User: What surface of the target does this nanobody cover? The target is a fibronectin type III-like domain-containing protein from Streptomyces.

Target sequence: MDCPTHSSRCFDEARPAPSVARDTITAHLLVGNSGEREGETVVQLYVRDEAASVVRPVRQLVDLARVRLAPGESRSLAFSVPLERLQYTLPDGSRGFEASDITIQGAFAADDVRCHETVPAPAAIHP

Starting nanobody: EVQLVESGGGLVQAGGSLRLSCAASGFISSDSVSYWYRQAPGKEREWVAAIRINGRTEYADSVKGRFTISRDNSKNTVYLQMNSLKPEDTAVYYCNVNRLDDYDKISEYWGQGTQVTVSS

Folding the sequences together gives this model.
């Protein structure tokens, strides 16, 4: 399995770029099978909060999609993840997310990241 | 250890309905992605339906509009409602659950399968 885009990025160029809007992380990954055999893989979406790295694990697996592709087949995978999944205990004791940059990673494994994009994420309004 | 048990299969006439259940002996949470697969005799296993972390559902073209996947976290159960069944839906149906553990780990579970037979 690979990313059949012309860049080293798996983000689907025919779809909106990764972003955070209305407390939702969205991303589209284009995944293809350039091999000679049908294959199955699990495409993983990780997110790192660039401001909250000190006390917690640096990035978090937030979604996955299992795909089976024939040779030469490509598929656009949509990911829509509530920002709530990144919430943590704020200094005042409430649960929420402070405004930050987040890095969104598309991967085939924890150590096999194929694309990433850093985007701004607003604070969660009701922690 | 989580174990998955499918149930609800059986013999049904074409046009009929069945509801499959996939009950976990452990905890299934909103932090899991669940799938239904099926395998007919002499054929490769094929994907049928998925329910993702955010509750988003996805379906194979062959079942769209007829099958509905759902999840009840309070009962640790994933369902497949199958309507307008056709003889070509005859297969063993398998439940697959992928739980997101810790920050970078996936725990994958498969059930033993339940037989669905659709007679003409």
């Amino acid at each position: 399995m690979d990313c059949p885009t012309h860049s080293s990025r798996c983000f689907d160029e025919a779809r909106p770029a990764p972003s955070v809007a209305r407390d939702t992380i969205t991303a589209h990954l284009l995944v293809g099978n350039s091999g000679e055999r049908e294959g199955e893989t699990v495409v993983q979406l990780y997110v790192r909060d660039e401001a909250a790295s000190v006390v917690r694990p640096v990035r978090q697996l937030v979604d996955l999609a299992r795909v089976r592709l024939a040779p030469g087949e490509s598929r656009s995978l949509a990911f829509s993840v509530p920002l709530e999944r990144l919430q943590y205990t704020l200094p005042d004791g409430s649960r929420g997310f402070e405004a930050s940059d987040i890095t969104i990673q598309g991967a085939f494994a924890a150590d096999d990241v194929r694309c990433h994009e850093t985007v701004p994420a607003p604070a969660a309004i009701h922690p | 250890e989580v174990q998955l048990v499918e149930s609800g299969g059986g013999l049904v006439q074409a046009g009929g309905s069945l509801r499959l259940s996939c009950a976990a002996s452990g905890f299934i949470s909103s932090d899991s992605v669940s799938y239904w697969y099926r395998q007919a005799p002499g054929k490769e296993r094929e994907w049928v339906a998925a329910i993702r972390i955010n509750g988003r559902t996805e379906y194979a073209d062959s079942v769209k509009g007829r099958f509905t996947i759902s999840r009840d976290n309070s009962k640790n159960t994933v369902y497949l409602q199958m309507n307008s069944l056709k003889p070509e839906d005859t297969a063993v149906y398998y439940c697959n659950v992928n739980r997101l553990d810790d920050y970078d780990k996936i725990s994958e579970y498969w059930g033993q399968g339940t037989q669905v037979t659709v007679s003409s």

Expert: It covers a face made mostly of beta strands, where the target's hydrophobic V42, L61 and L64 lie among charged residues such as E40, D63 and R66. A target helix adds R85. Numbering runs sequentially along each chain, not by an antibody scheme. Every structure and outcome here is computed, and none is measured.

User: What does N98L in CDR3 do in the first round?

Expert: It is predicted to strengthen binding. The asparagine rests against target L64, whereas leucine also reaches target V42 and R66, and binder N96 gains a hydrogen bond to that arginine. A nonpolar side chain probably suits this hydrophobic patch better. The variant becomes the incumbent, the best design so far and the base for further edits.

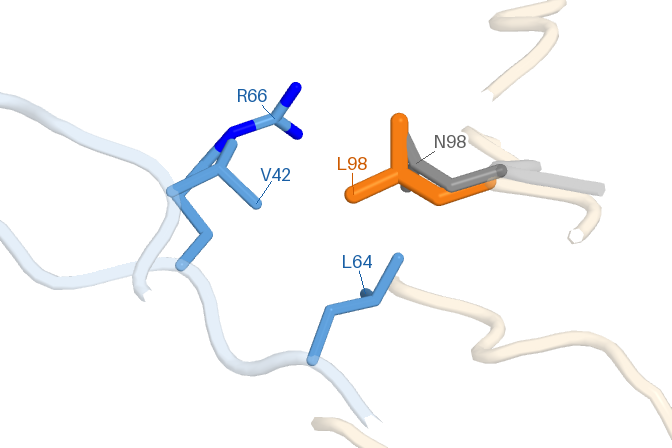
N98L is shown with the old side chain in gray, the new one in orange, and target V42, L64 and R66 in blue. Each close-up shows one of several predicted models, with close polar atoms joined by dashes; the text follows the consensus of the predictions, so the two can differ.

User: What about I53K with E108Y?

Expert: The pair is strongly disfavored by the calculation. In the incumbent, I53 lies against target D63 and E108 forms a salt bridge with target R66. The variant cannot be placed reliably, so its contacts are unknown. Losing the bridge is a plausible cause, but the lysine may contribute.

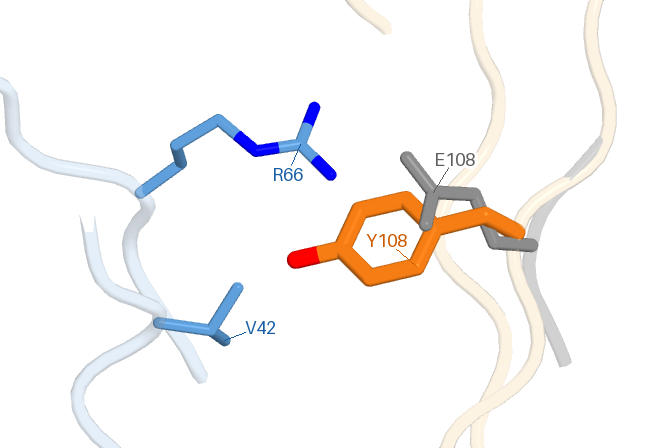
E108Y is shown near target V42 and R66, with the variant laid onto the incumbent's pose.

User: How do D31N and E108D fare together?

Expert: They are superior by the score, and both join N98L in the incumbent. In CDR1, position 31 trades a salt bridge with target R85 for a hydrogen bond, while the shorter D108 keeps the bridge to target R66. Binder D104 gains contact with target L61, but binder Y37 loses its hydrogen bond to target R66, and binder L100 leaves target V62 and L64. These mixed changes do not readily explain the gain.

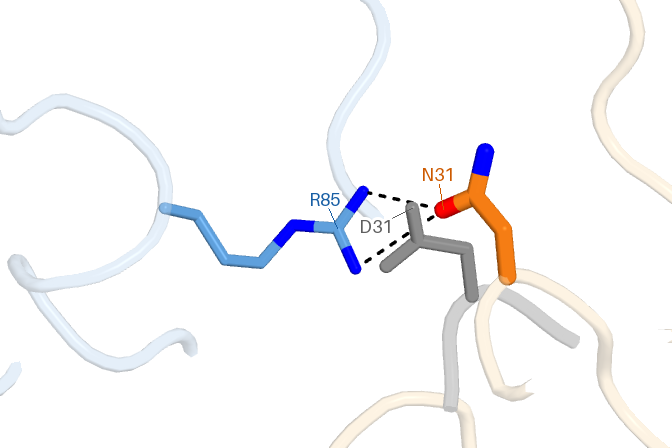
D31N is shown beside target R85.

User: And R52M with L100Q?

Expert: This variant is expected to be a weaker binder. R52, in CDR2, forms a salt bridge with target D63 and hydrogen bonds to the backbone of target L64 and A78. Methionine only grazes target D63 and L64. Glutamine at 100 keeps leucine's contact with target L61, while framework R45 loses its bridge to target E40. The missing polar links probably matter, though neither edit is isolated.

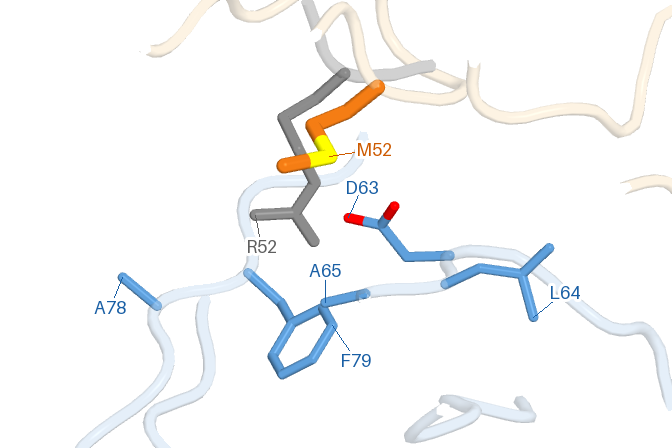
R52M is shown with target D63, L64, A65, A78 and F79.

User: What happens with R56L and N96R?

Expert: They are predicted to weaken binding greatly, and no dependable pose emerges. Binder R56 only brushes target A78 and S80, whereas binder N96 hydrogen bonds to target R66. An arginine at 96 could crowd and repel that partner, although the two edits cannot be separated.

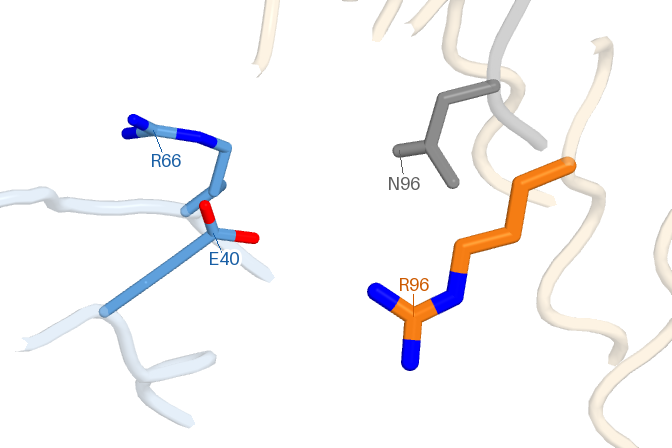
N96R is shown with target E40 and R66.

User: How about D104S and D108G?

Expert: By the score they are far inferior. Binder D104 touches target L61 and hydrogen bonds to its backbone, and binder D108 pairs with target R66. The variant's placement is uncertain, but glycine cannot make a salt bridge and serine has less reach than aspartate, so CDR3 may lose its hold at both points.

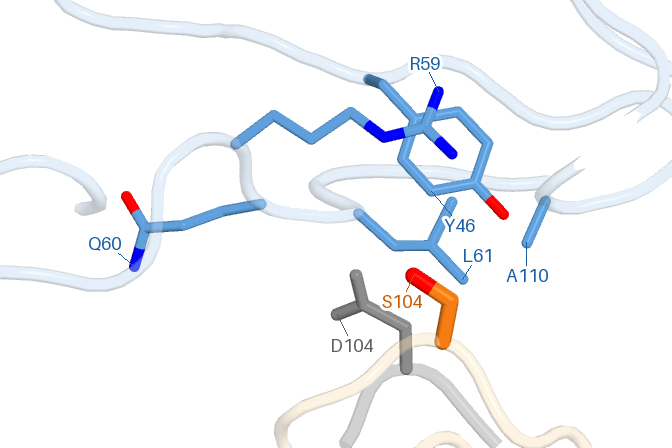
D104S is shown among target Y46, R59, Q60, L61 and A110.

User: What does a round with N31D and I53Y give?

Expert: The calculation heavily disfavors it and finds no convincing binding mode. In the incumbent, N31 hydrogen bonds to target R85, and I53 sits just within reach of target V62, D63, L64 and R85. The starting design docks with aspartate at 31, so suspicion falls more on the tyrosine, which may be too bulky here.

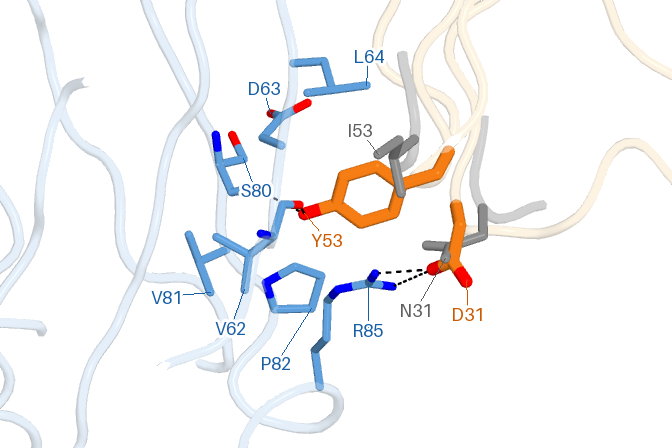
I53Y and N31D are shown with target V62, D63, L64, S80, V81, P82 and R85.

User: And Y35F together with L98A?

Expert: A much weaker binder is expected, with no trustworthy pose. Binder Y35 lies against target R66 and hydrogen bonds to its backbone, while binder L98 contacts target V42 and R66. Phenylalanine lacks the hydroxyl and alanine lacks most of leucine's bulk, so either edit could loosen the fit around that arginine.

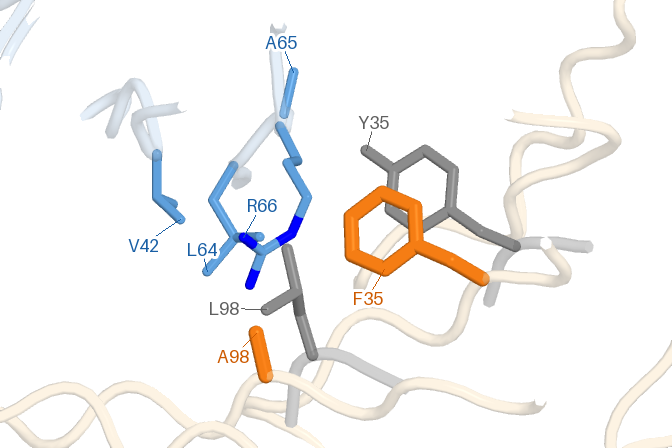
Y35F and L98A are shown with target V42, L64, A65 and R66.

User: What does D104G do alone?

Expert: It is disfavored by the calculation. Aspartate nestles against target L61 and hydrogen bonds to its backbone, but glycine keeps no consistent contact with the target. The cost probably comes from losing that attachment, perhaps along with a more flexible CDR3.

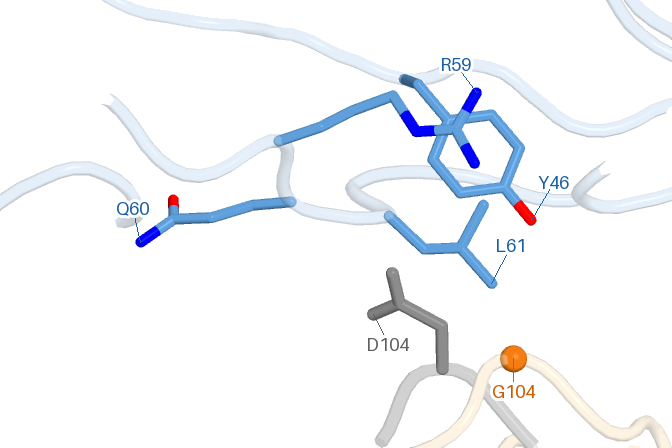
D104G is shown with target Y46, R59, Q60 and L61.

User: And N96Y alone?

Expert: This edit is predicted to weaken binding sharply. Asparagine hydrogen bonds to target R66, and with tyrosine the complex cannot be modelled confidently. Taken with the round containing N96R, this suggests that the position has room only for a compact side chain.

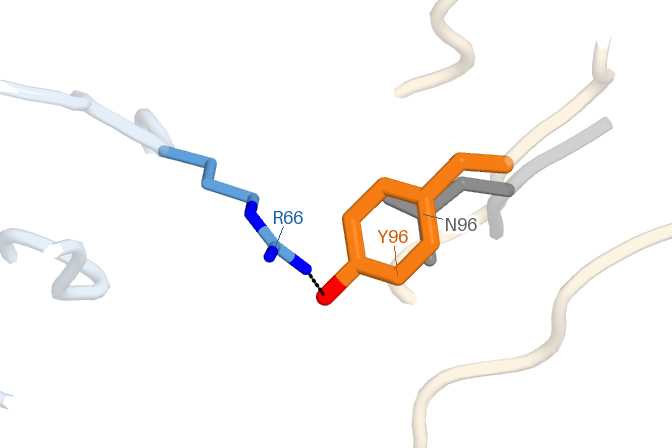
N96Y is shown next to target R66.

User: How does L98R with D104E compare?

Expert: It is far inferior by the score, and its contacts are unresolved. L98R puts a positive charge where leucine meets target V42 and R66, probably a poor match for both. D104E keeps the charge, but its extra length may disturb the backbone hydrogen bond with target L61. Either could be responsible.

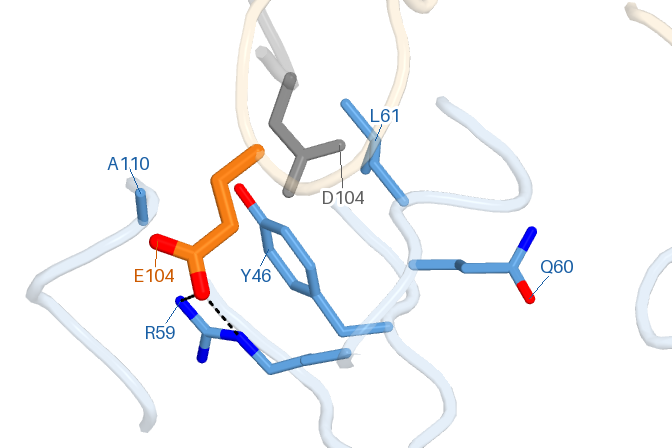
D104E is shown with target Y46, R59, Q60, L61 and A110.

User: What about R56Y and D108L?

Expert: The calculation strongly disfavors them, leaving no reliable pose. Binder R56 has only glancing contact with target A78 and S80, while leucine at 108 removes the charge that pairs with target R66. This fits the other rounds that lose that acid, though each includes a second edit.

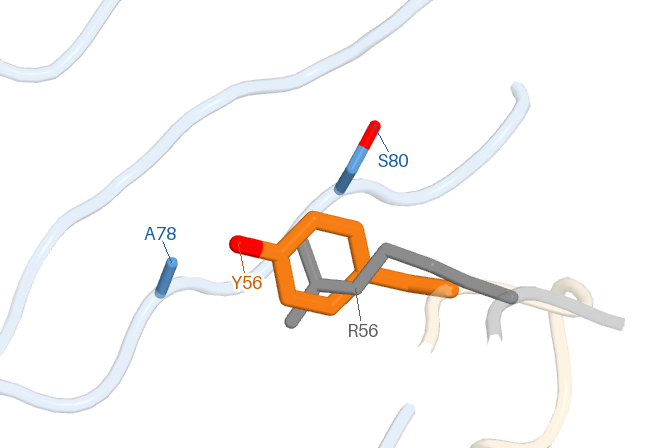
R56Y is shown near target A78 and S80.

User: And R52I with D108N?

Expert: Binding is predicted to weaken greatly, and the variant's position is unclear. Isoleucine cannot reproduce arginine's bonds to target D63 and the backbone of target L64 and A78. Asparagine keeps aspartate's size but cannot form its salt bridge with target R66. Both losses may count.

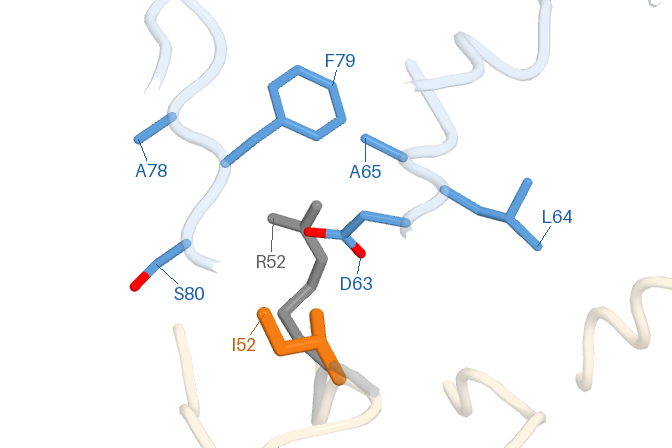
R52I is shown with target D63, L64, A65, A78, F79 and S80, with the variant laid onto the incumbent's pose.

User: What comes of R52K and I106L?

Expert: The result is inferior by the score. Lysine keeps the bridge to target D63 and the backbone bond to target L64, but misses target A78. At 106, leucine retains target L64 while exchanging target Q44 and L61 for V42. Binder I53 and D104 gain contacts, but framework Y37 leaves target R66 and framework E44 loses its bridge to target R68. Arginine's broader hydrogen bonding may matter, though so many shifts obscure the cause.

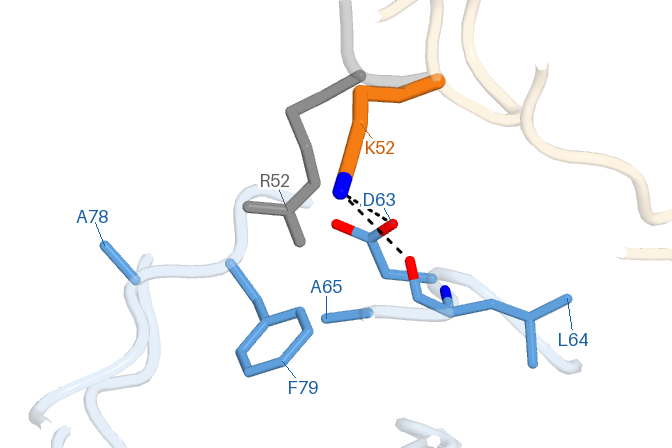
R52K is shown with target D63, L64, A65, A78 and F79.

User: How do I53Y and I106P do?

Expert: They are expected to give a much weaker binder, with no credible placement. Binder I106 sits against target Q44, L61 and L64, and proline could remove that packing and bend CDR3. Tyrosine again replaces the lightly engaged I53, so crowding there is also possible.

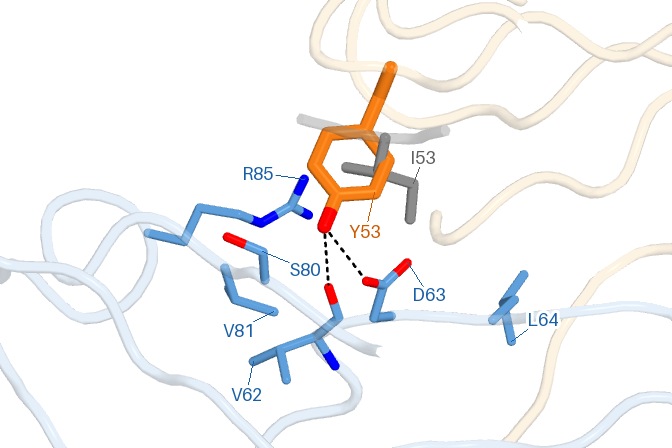
I53Y is shown with target V62, D63, L64, S80, V81 and R85.

User: What about R52I paired with N54D?

Expert: This pair is heavily disfavored by the calculation, which settles on no pose. Binder R52's polar links are again removed. Binder N54 touches target P82 and hydrogen bonds to the backbone of target S80. If its amide is the donor in that bond, aspartate could not substitute, so both edits are suspects.

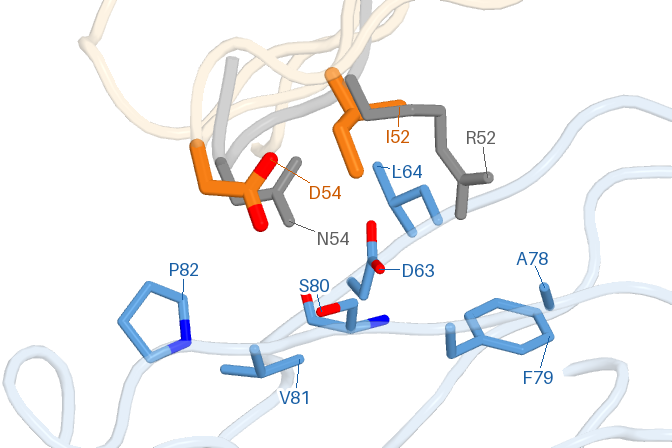
R52I and N54D are shown with target D63, L64, A78, F79, S80, V81 and P82, with the variant laid onto the incumbent's pose.

User: What does Y35M do by itself?

Expert: It is predicted to weaken binding by a large margin. Methionine still lies against target R66, but tyrosine's hydrogen bond to that residue's backbone is gone. Together with the round containing Y35F, this points to the hydroxyl, although the ring's shape may also help.

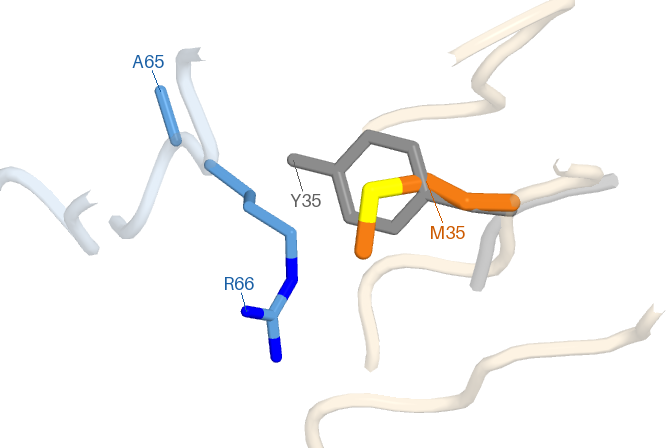
Y35M is shown with target A65 and R66.

User: And R56A with L100V?

Expert: The calculation favors this pair, and both edits enter the incumbent. Alanine gives up arginine's marginal contact with target A78 and S80. Valine keeps leucine's contact with target L61 and adds target L64. The branched, shorter side chain may fit those leucines better, but trimming position 56 could also contribute.

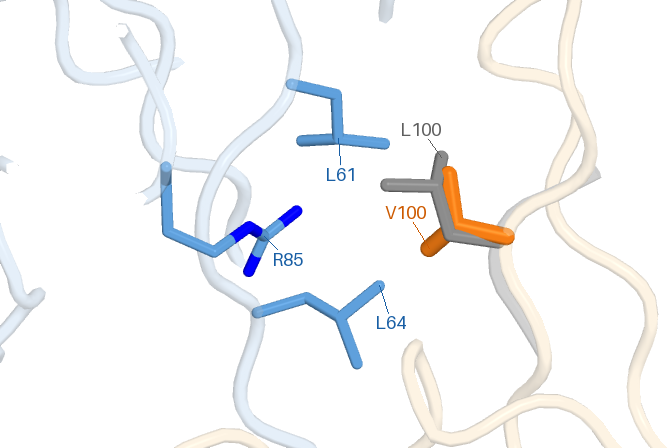
L100V is shown with target L61, L64 and R85.

User: Which design comes out best overall?

Expert: The one carrying D31N, R56A, N98L, L100V and E108D. It is expected to be a much stronger binder than the start, although its predicted interface is only moderately confident.

Final nanobody: EVQLVESGGGLVQAGGSLRLSCAASGFISSNSVSYWYRQAPGKEREWVAAIRINGATEYADSVKGRFTISRDNSKNTVYLQMNSLKPEDTAVYYCNVLRVDDYDKISDYWGQGTQVTVSS

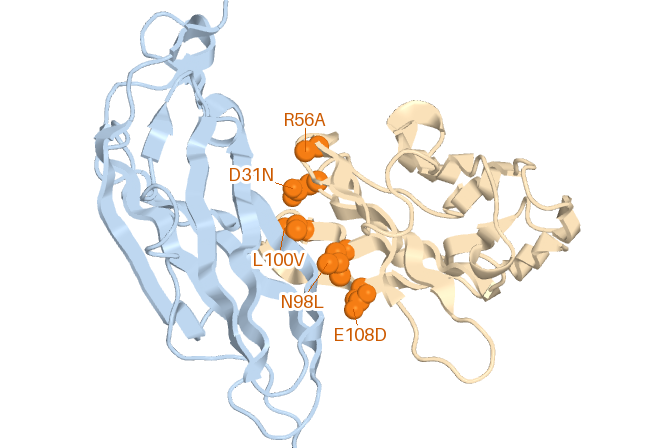
The whole final complex is shown with the target in pale blue, the binder in pale orange, and side chains that differ from the start as orange spheres.

User: So what does this target want from a binder?

Expert: The predictions favor a nonpolar center with well-fitted polar contacts around it. Binder L98, V100 and I106, helped by V33, cover target V42, L61 and L64 with aliphatic side chains. Of the retained edits, only N98L shows its benefit in isolation.

Around target R66, they favor a binder with tyrosine at 35 to bond to the backbone, a compact asparagine at 96, and an acid at 108. Single edits support the first two, while the evidence for the acid comes from paired edits.

Elsewhere, the favored binder has arginine at 52 to engage target D63 and the nearby backbone, and aspartate at 104 against target L61. Its asparagines at 31 and 54 hydrogen bond to target R85 and S80 respectively, though their separate value is untested. Position 56 needs no long side chain.

The predictions argue against bulk at binder position 96, methionine at 35 and glycine at 104. With less certainty, because the edits come in pairs, they also discourage replacing binder R52, neutralizing 108, and placing tyrosine or lysine at 53, arginine or alanine at 98, or proline at 106.